# Side-chain swaps in a minibinder against thymidylate kinase

The starting design is a 91-residue minibinder that rests its third and fourth helices on thymidylate kinase from Candidatus Mycoplasma haemohominis. All structures and binding effects described here are computed, and none has been measured.

Target sequence: MNHSEKTPRSLFVVIEGIDFAGKTTLVKMLEESFSKDEKMKELFHEIIYTKEPGTPKLEFCTSIRNLVLQSKEINNETRALLFFANRSEHVEKLIIPTLNKPRRLIICDRFYLSTRIYQGLGNEKLIKWIQDTHKLVCPIVPDLTFMVNISKEIFLSRYKDKLSRSERNYMDTYTYDEIDKIMMLNKELEEEKDPLAGELIYLCGNKGVSPLVEIIKQKIIEKATKNN

Starting design: SDDDDDSPAARRVRRLLAGAKQLAEEGGDMEEVLSRFRYTVETYNEADESPAQRARLFEEIAAGLAELMLNHGGDPDVKAAIMDLYDLLHQ

Here is the predicted structure of the unmutated complex.
């Protein structure tokens, strides 16, 4: 084994996180770090940064994002269906074609677990429906999913700061009960085996997301060089 | 400091905000709570204050609305009313 060097393969990596965990900042830091890292350049010919909903390279997905953000009164099932419409196009037109090329890395900001947590809401029948629908539109599983969590105290501090500024959308408003429920559901996923998430790794964003960059990089390198 | 905030207009806004927050904390009628927050925002919007004082009052009112949303935003009508108050505050 120690003489067997693994040919770098294409990887599908998902970054998940509770709102206000710093995921947008983390993804920007990953992009900057990876663009300057010689080992990452050796392993991957191209690194694609994408997101759900609203993949910029896919006009249909951008339209879905705008519709979701502008639609204050649609029910949760309708919202889930719109996310699945985005996912179906995203997987077919960007994710799978990219992974079919050698030496590609996809960093995807939100994916399956976001839908399971925010639209499933702990309802077993709804989760089953979400899982079955996801399997239909996405025949692949991420190699790694990183879940960035923060404490309730930090969540509330950042939430209140955001609300005291000019930026708003309906997805940034929460009640205490909703925060507690989302955090409980997120914690339960750490102990559950959901094979649709791939290898799930929990990361703590309480002290900011900068320390997480090297952890994520090393796990990706390990995954890229590992033979099965 | 308190000395920097002793204009009559700023004191009026803070008194109105404190009353609205207290009523909400005591489990008061939500229509009355929302009416008091609305009056607070309107009084703030009409106040002639320095930019620094306006920024402080803005943050205090926004924090009060955020707490109201955390506690009562589960009712769609209340959520909508709070969002309207945020729009008014940002005017």
């Amino acid at each position: 084994m120690n003489h067997s060097e693994k040919t770098p393969r294409s990887l599908f990596v998902v970054i998940e996180g509770i709102d206000f965990a710093g995921k947008t900042t983390l993804v920007k830091m990953l992009e900057e770090s990876f663009s300057k890292d010689e080992k990452m350049k050796e392993l991957f010919h191209e690194i694609i940064y994408t997101k759900e909903p609203g993949t910029p390279k896919l006009e249909f997905c951008t339209s879905i994002r705008n519709l979701v953000l502008q639609s204050k009164e649609i029910n949760n099932e309708t919202r889930a269906l719109l996310f699945f419409a985005n996912r179906s196009e995203h997987v077919e037109k960007l994710i799978i074609p990219t992974l079919n090329k050698p030496r590609r890395l996809i960093i995807c900001d939100r994916f399956y677990l976001s839908t399971r947590i925010y639209q499933g809401l702990g309802n077993e029948k709804l989760i089953k429906w979400i899982q079955d629908t996801h399997k239909l539109v996405c025949p692949i599983v991420p190699d790694l999913t990183f879940m960035v969590n923060i404490s309730k105290e930090i969540f509330l501090s950042r939430y209140k700061d955001k609300l005291s500024r000019s930026e708003r959308n309906y997805m940034d408003t929460y009640t205490y009960d909703e925060i507690d429920k989302i955090m409980m559901l997120n914690k339960e996923l750490e102990e559950e085996k959901d094979p649709l998430a791939g290898e799930l790794i929990y990361l703590c964003g309480n002290k900011g997301v900068s320390p997480l960059v090297e952890i994520i990089k090393q796990k990706i390198i390990e995954k890229a060089t590992k033979n099965n | 400091s308190d000395d920097d905030d002793d204009s009559p207009a700023a004191r009026r806004v803070r008194r109105l905000l404190a009353g609205a927050k207290q009523l909400a904390e005591e489990g008061g009628d939500m229509e009355e709570v929302l009416s008091r927050f609305r009056y607070t925002v309107e009084t703030y919007n009409e106040a002639d204050e320095s930019p620094a004082q306006r920024a402080r009052l803005f943050e205090e009112i926004a924090a009060g609305l955020a707490e109201l949303m955390l506690n009562h935003g589960g009712d769609p009508d209340v959520k909508a009313a709070i969002m309207d108050l945020y729009d008014l505050l940002h005017q």

The target site comprises a helix bearing Leu156, Tyr159, Lys160, Leu163 and Ser164, the following loop, and a second helix at Tyr176. Binder helix 3 lies against both helices and reaches the loop at Thr173. Helix 4 mainly follows the loop, where binder Asp87 forms a salt bridge with target Arg168. Each candidate makes one swap in the working design, the best binder so far.

1. A66S adds a hydroxyl to an alanine in binder helix 3 that rests against target Leu163. The swap is predicted to destabilize the complex strongly, and the starting design is kept. No reliable binding arrangement emerges, possibly because the hydroxyl must shed water beside a nonpolar surface without gaining a hydrogen bond.

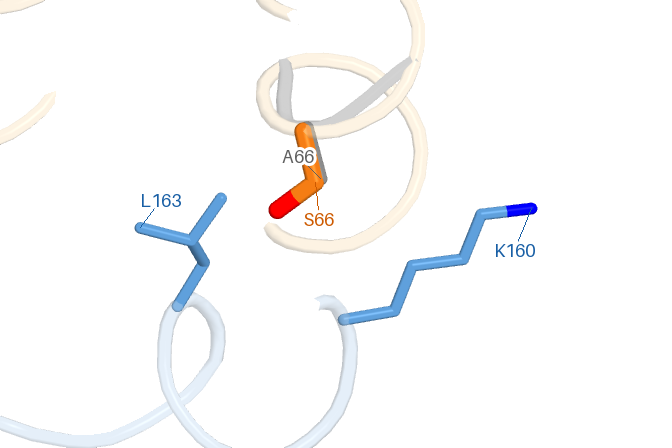
A66S is overlaid on the earlier design's pose, with the old side chain gray, the new one orange, and target Lys160 and Leu163 blue. In every panel, a dashed line is a polar contact in that particular model; the text follows the consensus of the predictions, so the two can differ.

2. K79G removes a helix 4 side chain that hydrogen-bonds to target Thr173. This is computed to be highly unfavorable, so the lysine stays. The candidate's placement on the target is uncertain. Glycine probably both gives up the loop contact and loosens the helix.

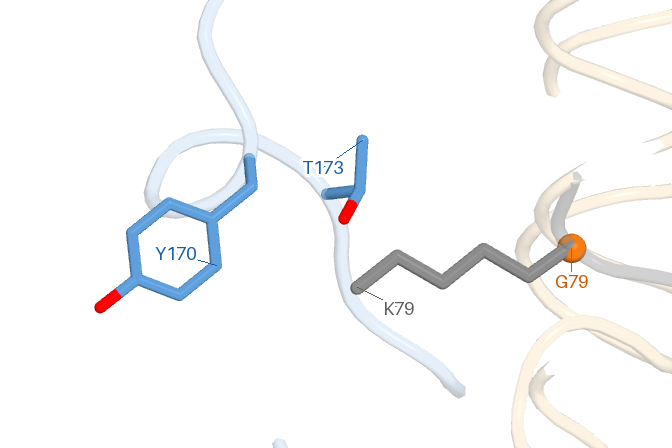
K79G is shown on the earlier design's pose with target Tyr170 and Thr173.

3. Y86F takes the hydroxyl off a helix 4 ring that lies against target Leu163. The swap is predicted to stabilize the complex and enters the working design. Phe86 touches target Ser164 and Arg168 as well as Leu163. Elsewhere in the binder, Ala66 shifts from target Leu163 to Lys160, Met69 gains target Leu163, Lys79 settles against target Thr173, and Ala62 leaves target Ser164. The less polar ring may seat more easily between the target's helix and loop.

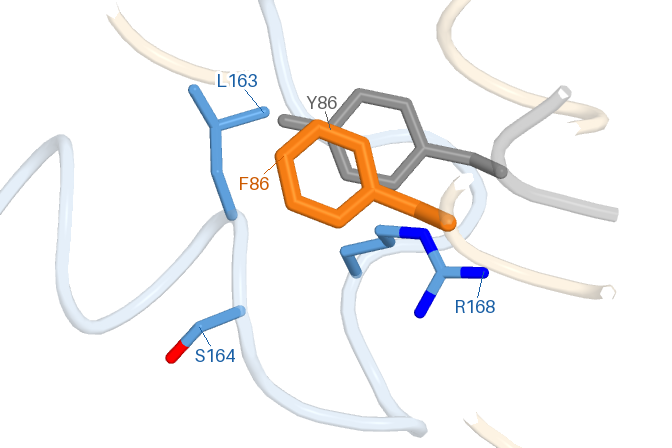
Y86F is shown with target Leu163, Ser164 and Arg168.

4. M69W puts a bulky indole in helix 3, where methionine touches target Leu163 and Thr173. A large destabilization is predicted, and the candidate is dropped. It has no dependable bound model, but a rigid double ring plausibly cannot fit a space that suits a slender, flexible chain.

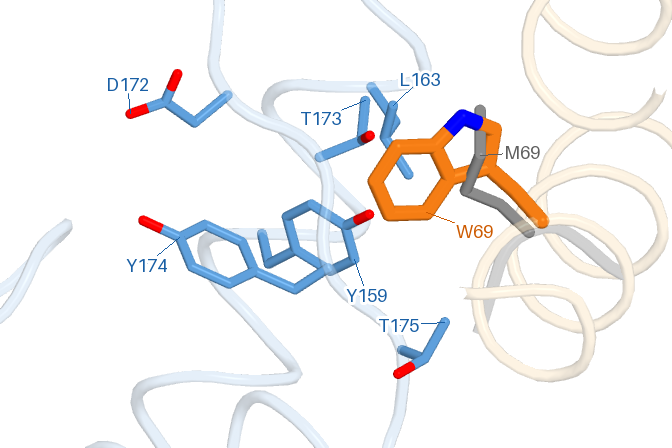
M69W is overlaid on the earlier design's pose with target Tyr159, Leu163 and Asp172 through Thr175.

5. M69H replaces the same methionine, between target Leu163 and Thr173, with a polar ring. The result is computed to be strongly unfavorable, and Met69 remains. His69 touches target Thr173 and Tyr174 and hydrogen-bonds to the Tyr174 backbone, but loses Leu163. Binder Leu70 also replaces Ala66 against target Lys160. The hydrogen bond apparently does not repay the lost nonpolar fit.

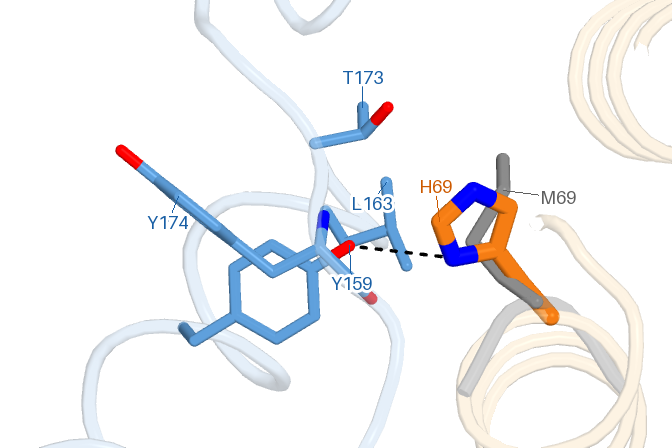
M69H appears with target Tyr159, Leu163, Thr173 and Tyr174.

6. F58A trims a helix 3 phenylalanine that only grazes target Ser164. The swap is predicted to destabilize the complex and is not kept. Ala58 makes no lasting target contact. Binder Ala66, Met69 and Phe86 lose target Lys160, Leu163 and Ser164, respectively, while binder Ala62 gains Ser164 and Leu70 gains Lys160. These shifts suggest that Phe58 acts indirectly, perhaps by holding the binder's helices in position.

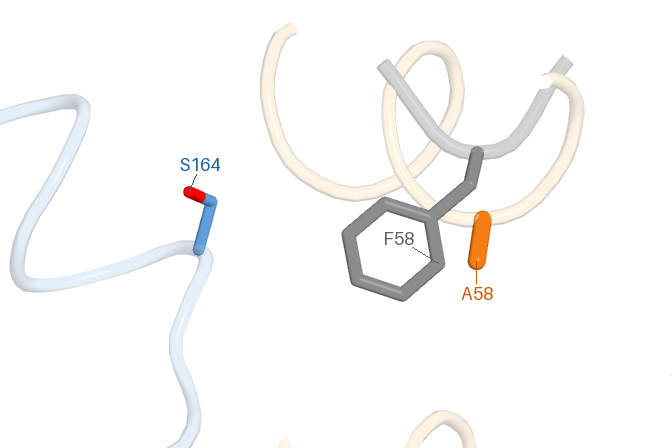
F58A is shown with target Ser164.

7. A63D places a carboxylate on helix 3, where alanine has no consistent contact with the target. The change is computed to be favorable and joins Y86F in the working design. Asp63 forms a salt bridge with target Lys160, and binder Glu67, already paired with that lysine, now also lies against it. The two acids, one helical turn apart, probably hold the positive side chain between them.

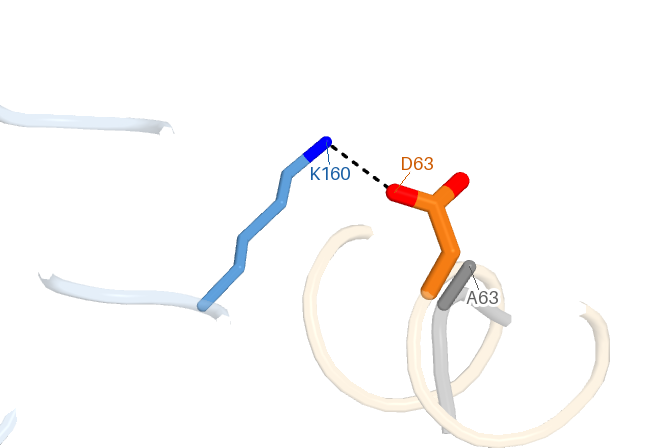
A63D is shown with target Lys160.

8. D63H exchanges the aspartate paired with target Lys160 for a mostly neutral ring. The complex is predicted to be greatly destabilized, so Asp63 is retained. His63 only brushes target Lys160, Asp161 and Ser164. Binder Glu67 loses its packing against Lys160, Phe86 leaves Ser164, and the bridge from binder Asp87 to target Arg168 breaks. Alanine also lacked a charge yet kept that bridge, so the ring's bulk may add to the cost.

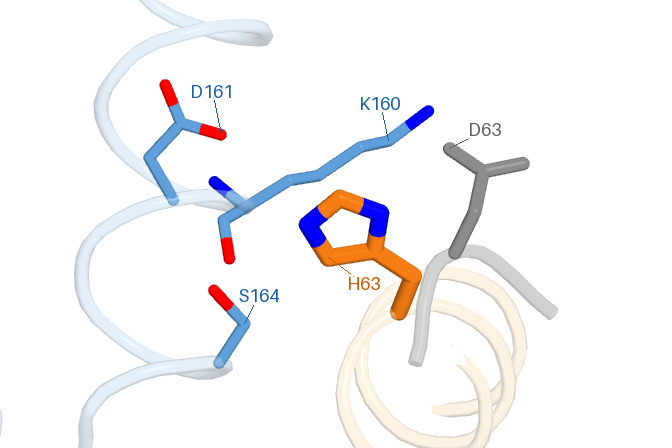
D63H appears with target Lys160, Asp161 and Ser164.

9. L70F enlarges a helix 3 leucine that nestles among target Leu156, Tyr159, Thr175 and Tyr176 and shares a backbone-to-backbone hydrogen bond with Tyr176. This candidate is computed to be very unfavorable and is set aside. No well-defined complex is obtained. The pocket likely selects for shape as well as hydrophobicity, leaving too little room for a flat ring.

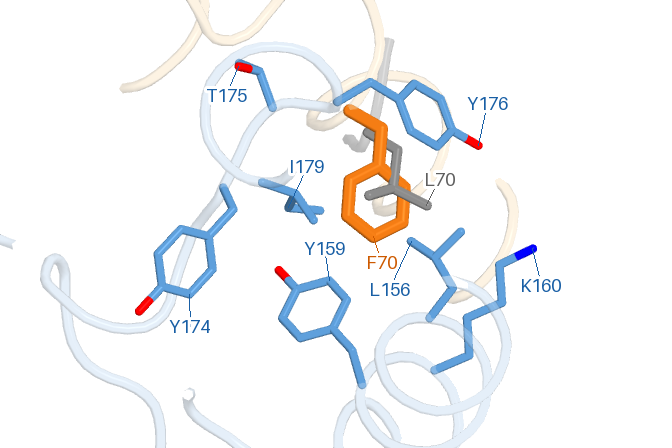
L70F is laid onto the earlier design's pose among target residues including Leu156, Tyr159, Thr175 and Tyr176.

10. F86P puts proline in helix 4, replacing the ring that meets target Leu163, Ser164 and Arg168. The prediction is a sharp destabilization, and Phe86 stays. The binder cannot be placed with confidence. Proline removes the aromatic surface and lacks the amide hydrogen a helix uses, so it probably distorts helix 4 too.

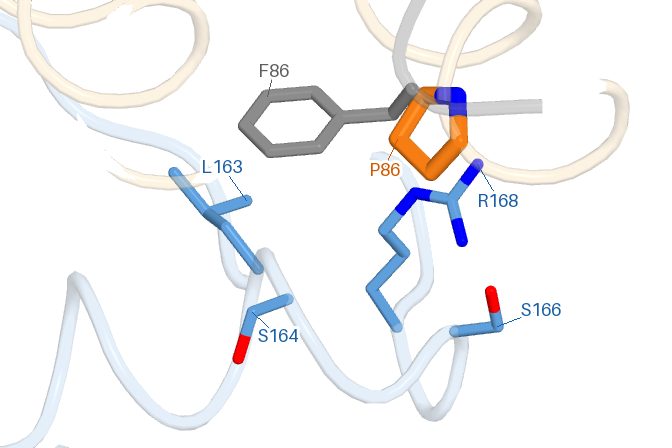
F86P is overlaid on the earlier design's pose with target Leu163, Ser164, Ser166 and Arg168.

11. E67R reverses the charge of a helix 3 glutamate that pairs with target Lys160, hydrogen-bonds to target Tyr176 and lies against both. Computed to be highly unfavorable, the swap is discarded. The bound geometry is unresolved, but arginine would be expected to repel the lysine that glutamate attracts.

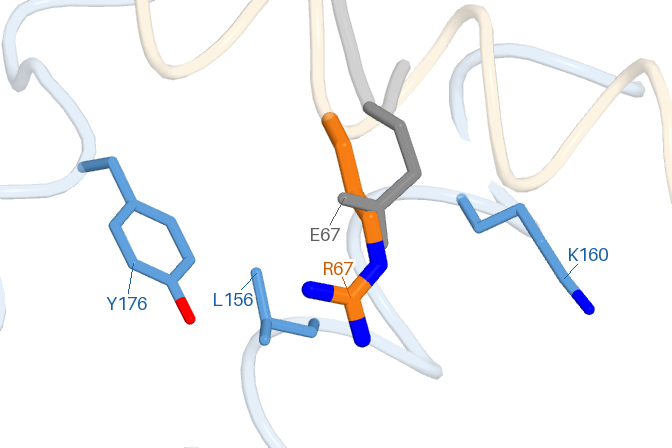
E67R is shown on the earlier design's pose with target Leu156, Lys160 and Tyr176.

12. N45H alters a helix 2 asparagine with no persistent target contact. Its effect is computed to be essentially neutral, and the working design keeps Asn45. His45 likewise finds no steady partner, although binder Met83 gains a contact with target Asn169. The position seems too far from the interface for this swap to matter.

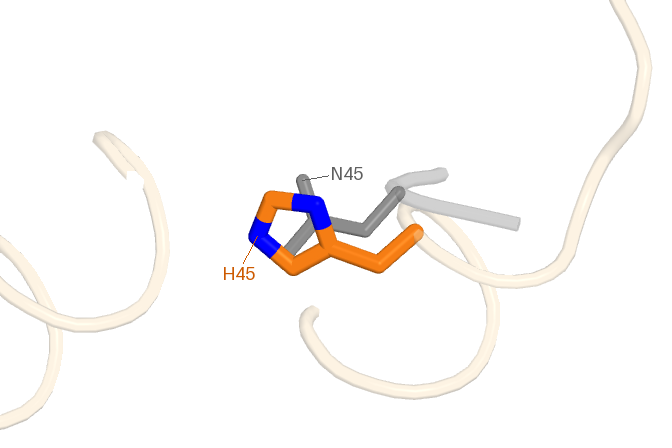
N45H is shown with no target residue near enough to draw.

13. A66F sets an aromatic ring where the helix 3 alanine now touches target Lys160. It is predicted to destabilize the complex and is not carried forward. Phe66 reaches target Leu156, Tyr159, Lys160 and Leu163, and binder Lys79 gains target Tyr170. However, binder Glu67 loses its salt bridge and packing with Lys160, and Leu70 loses target Thr175. The ring appears to displace interactions worth more than those it adds.

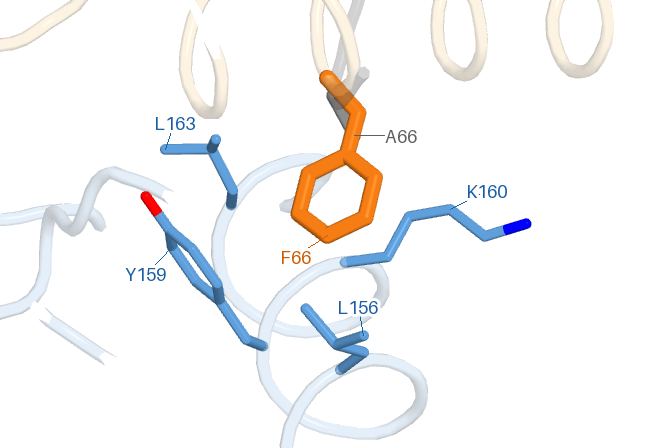
A66F appears with target Leu156, Tyr159, Lys160 and Leu163.

14. A66M gives the same alanine, next to target Lys160, a long flexible chain. The computed effect is strongly unfavorable, leaving Ala66 in place. Met66 still touches Lys160, and binder Asp63 gains packing there, but Glu67 again loses its salt bridge and packing with that lysine. Crowding is a likely cause, though the contacts do not clearly explain why methionine fares worse than phenylalanine.

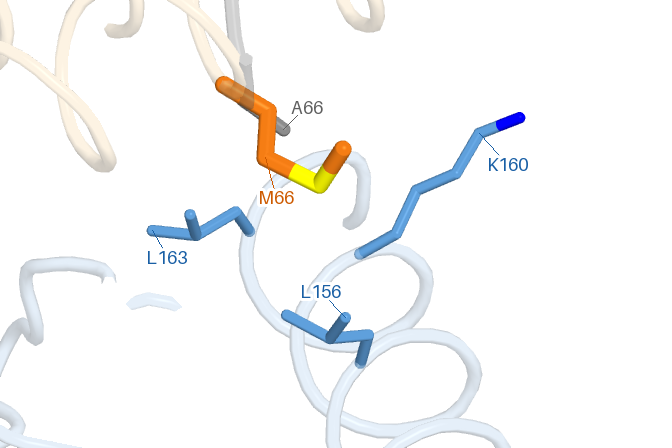
A66M is shown with target Leu156, Lys160 and Leu163.

15. M69N substitutes a short amide for the helix 3 methionine spanning target Leu163 and Thr173. The swap is computed to be unfavorable, and methionine is kept. Asn69 trades those contacts for hydrogen bonds to target Tyr159 and the Tyr174 backbone, while binder Met83 picks up target Leu163. As with histidine, polar bonds seem a poor substitute for nonpolar packing, although Met83 may soften the loss here.

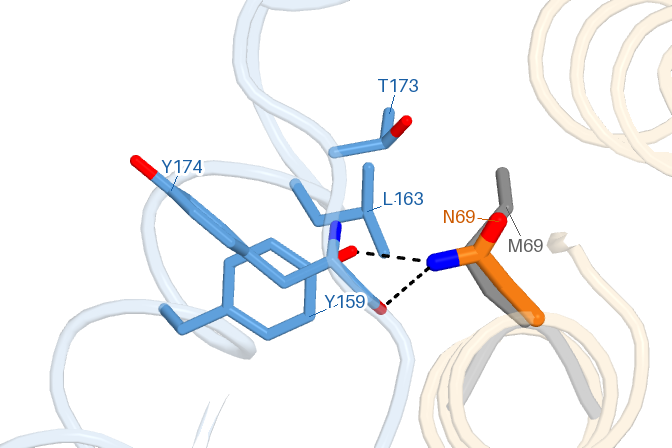
M69N appears with target Tyr159, Leu163, Thr173 and Tyr174.

The best design overall is A63D/Y86F. Its interface is modelled with confidence, and its complex is predicted to be much more stable than that of the starting design.

Final design: SDDDDDSPAARRVRRLLAGAKQLAEEGGDMEEVLSRFRYTVETYNEADESPAQRARLFEEIADGLAELMLNHGGDPDVKAAIMDLFDLLHQ

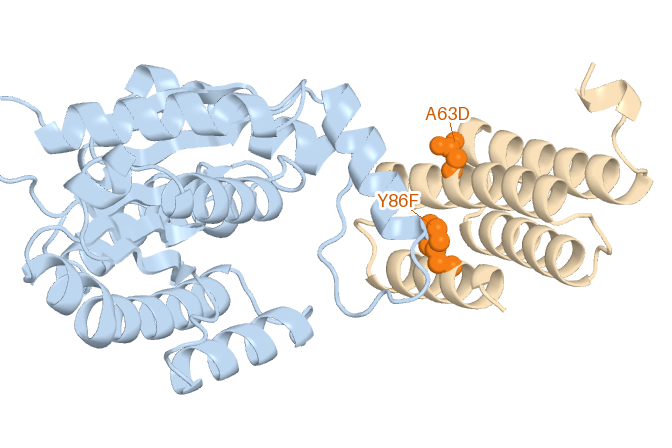
The final complex is shown with the target pale blue, the binder pale orange and the A63D/Y86F side chains as orange spheres.

Against this target, the predictions favor a closely fitted nonpolar center bordered by acids. The center needs leucine at binder position 70 for the pocket of target Leu156, Tyr159, Thr175 and Tyr176, flexible methionine at 69 for target Leu163 and Thr173, and phenylalanine in preference to tyrosine at 86 over target Leu163. Carboxylates at binder positions 63 and 67 pair with target Lys160, and a small nonpolar alanine at 66 appears to leave them room. Binder Lys79, against target Thr173, is worth keeping, as is Phe58 despite its marginal contact. Binder Asn71 on target Tyr176, Met83 and Asp87 on target Arg168, and His90 at target Ser164 and Arg165 complete the modelled interface, though no swap tests them.

The predictions disfavor added bulk at binder positions 66, 69 and 70, polar groups at 66 and 69, loss of either acid facing target Lys160, and glycine at 79 or proline at 86 in helix 4. New contacts bring no predicted gain here when they come at the expense of the central packing or the salt bridges.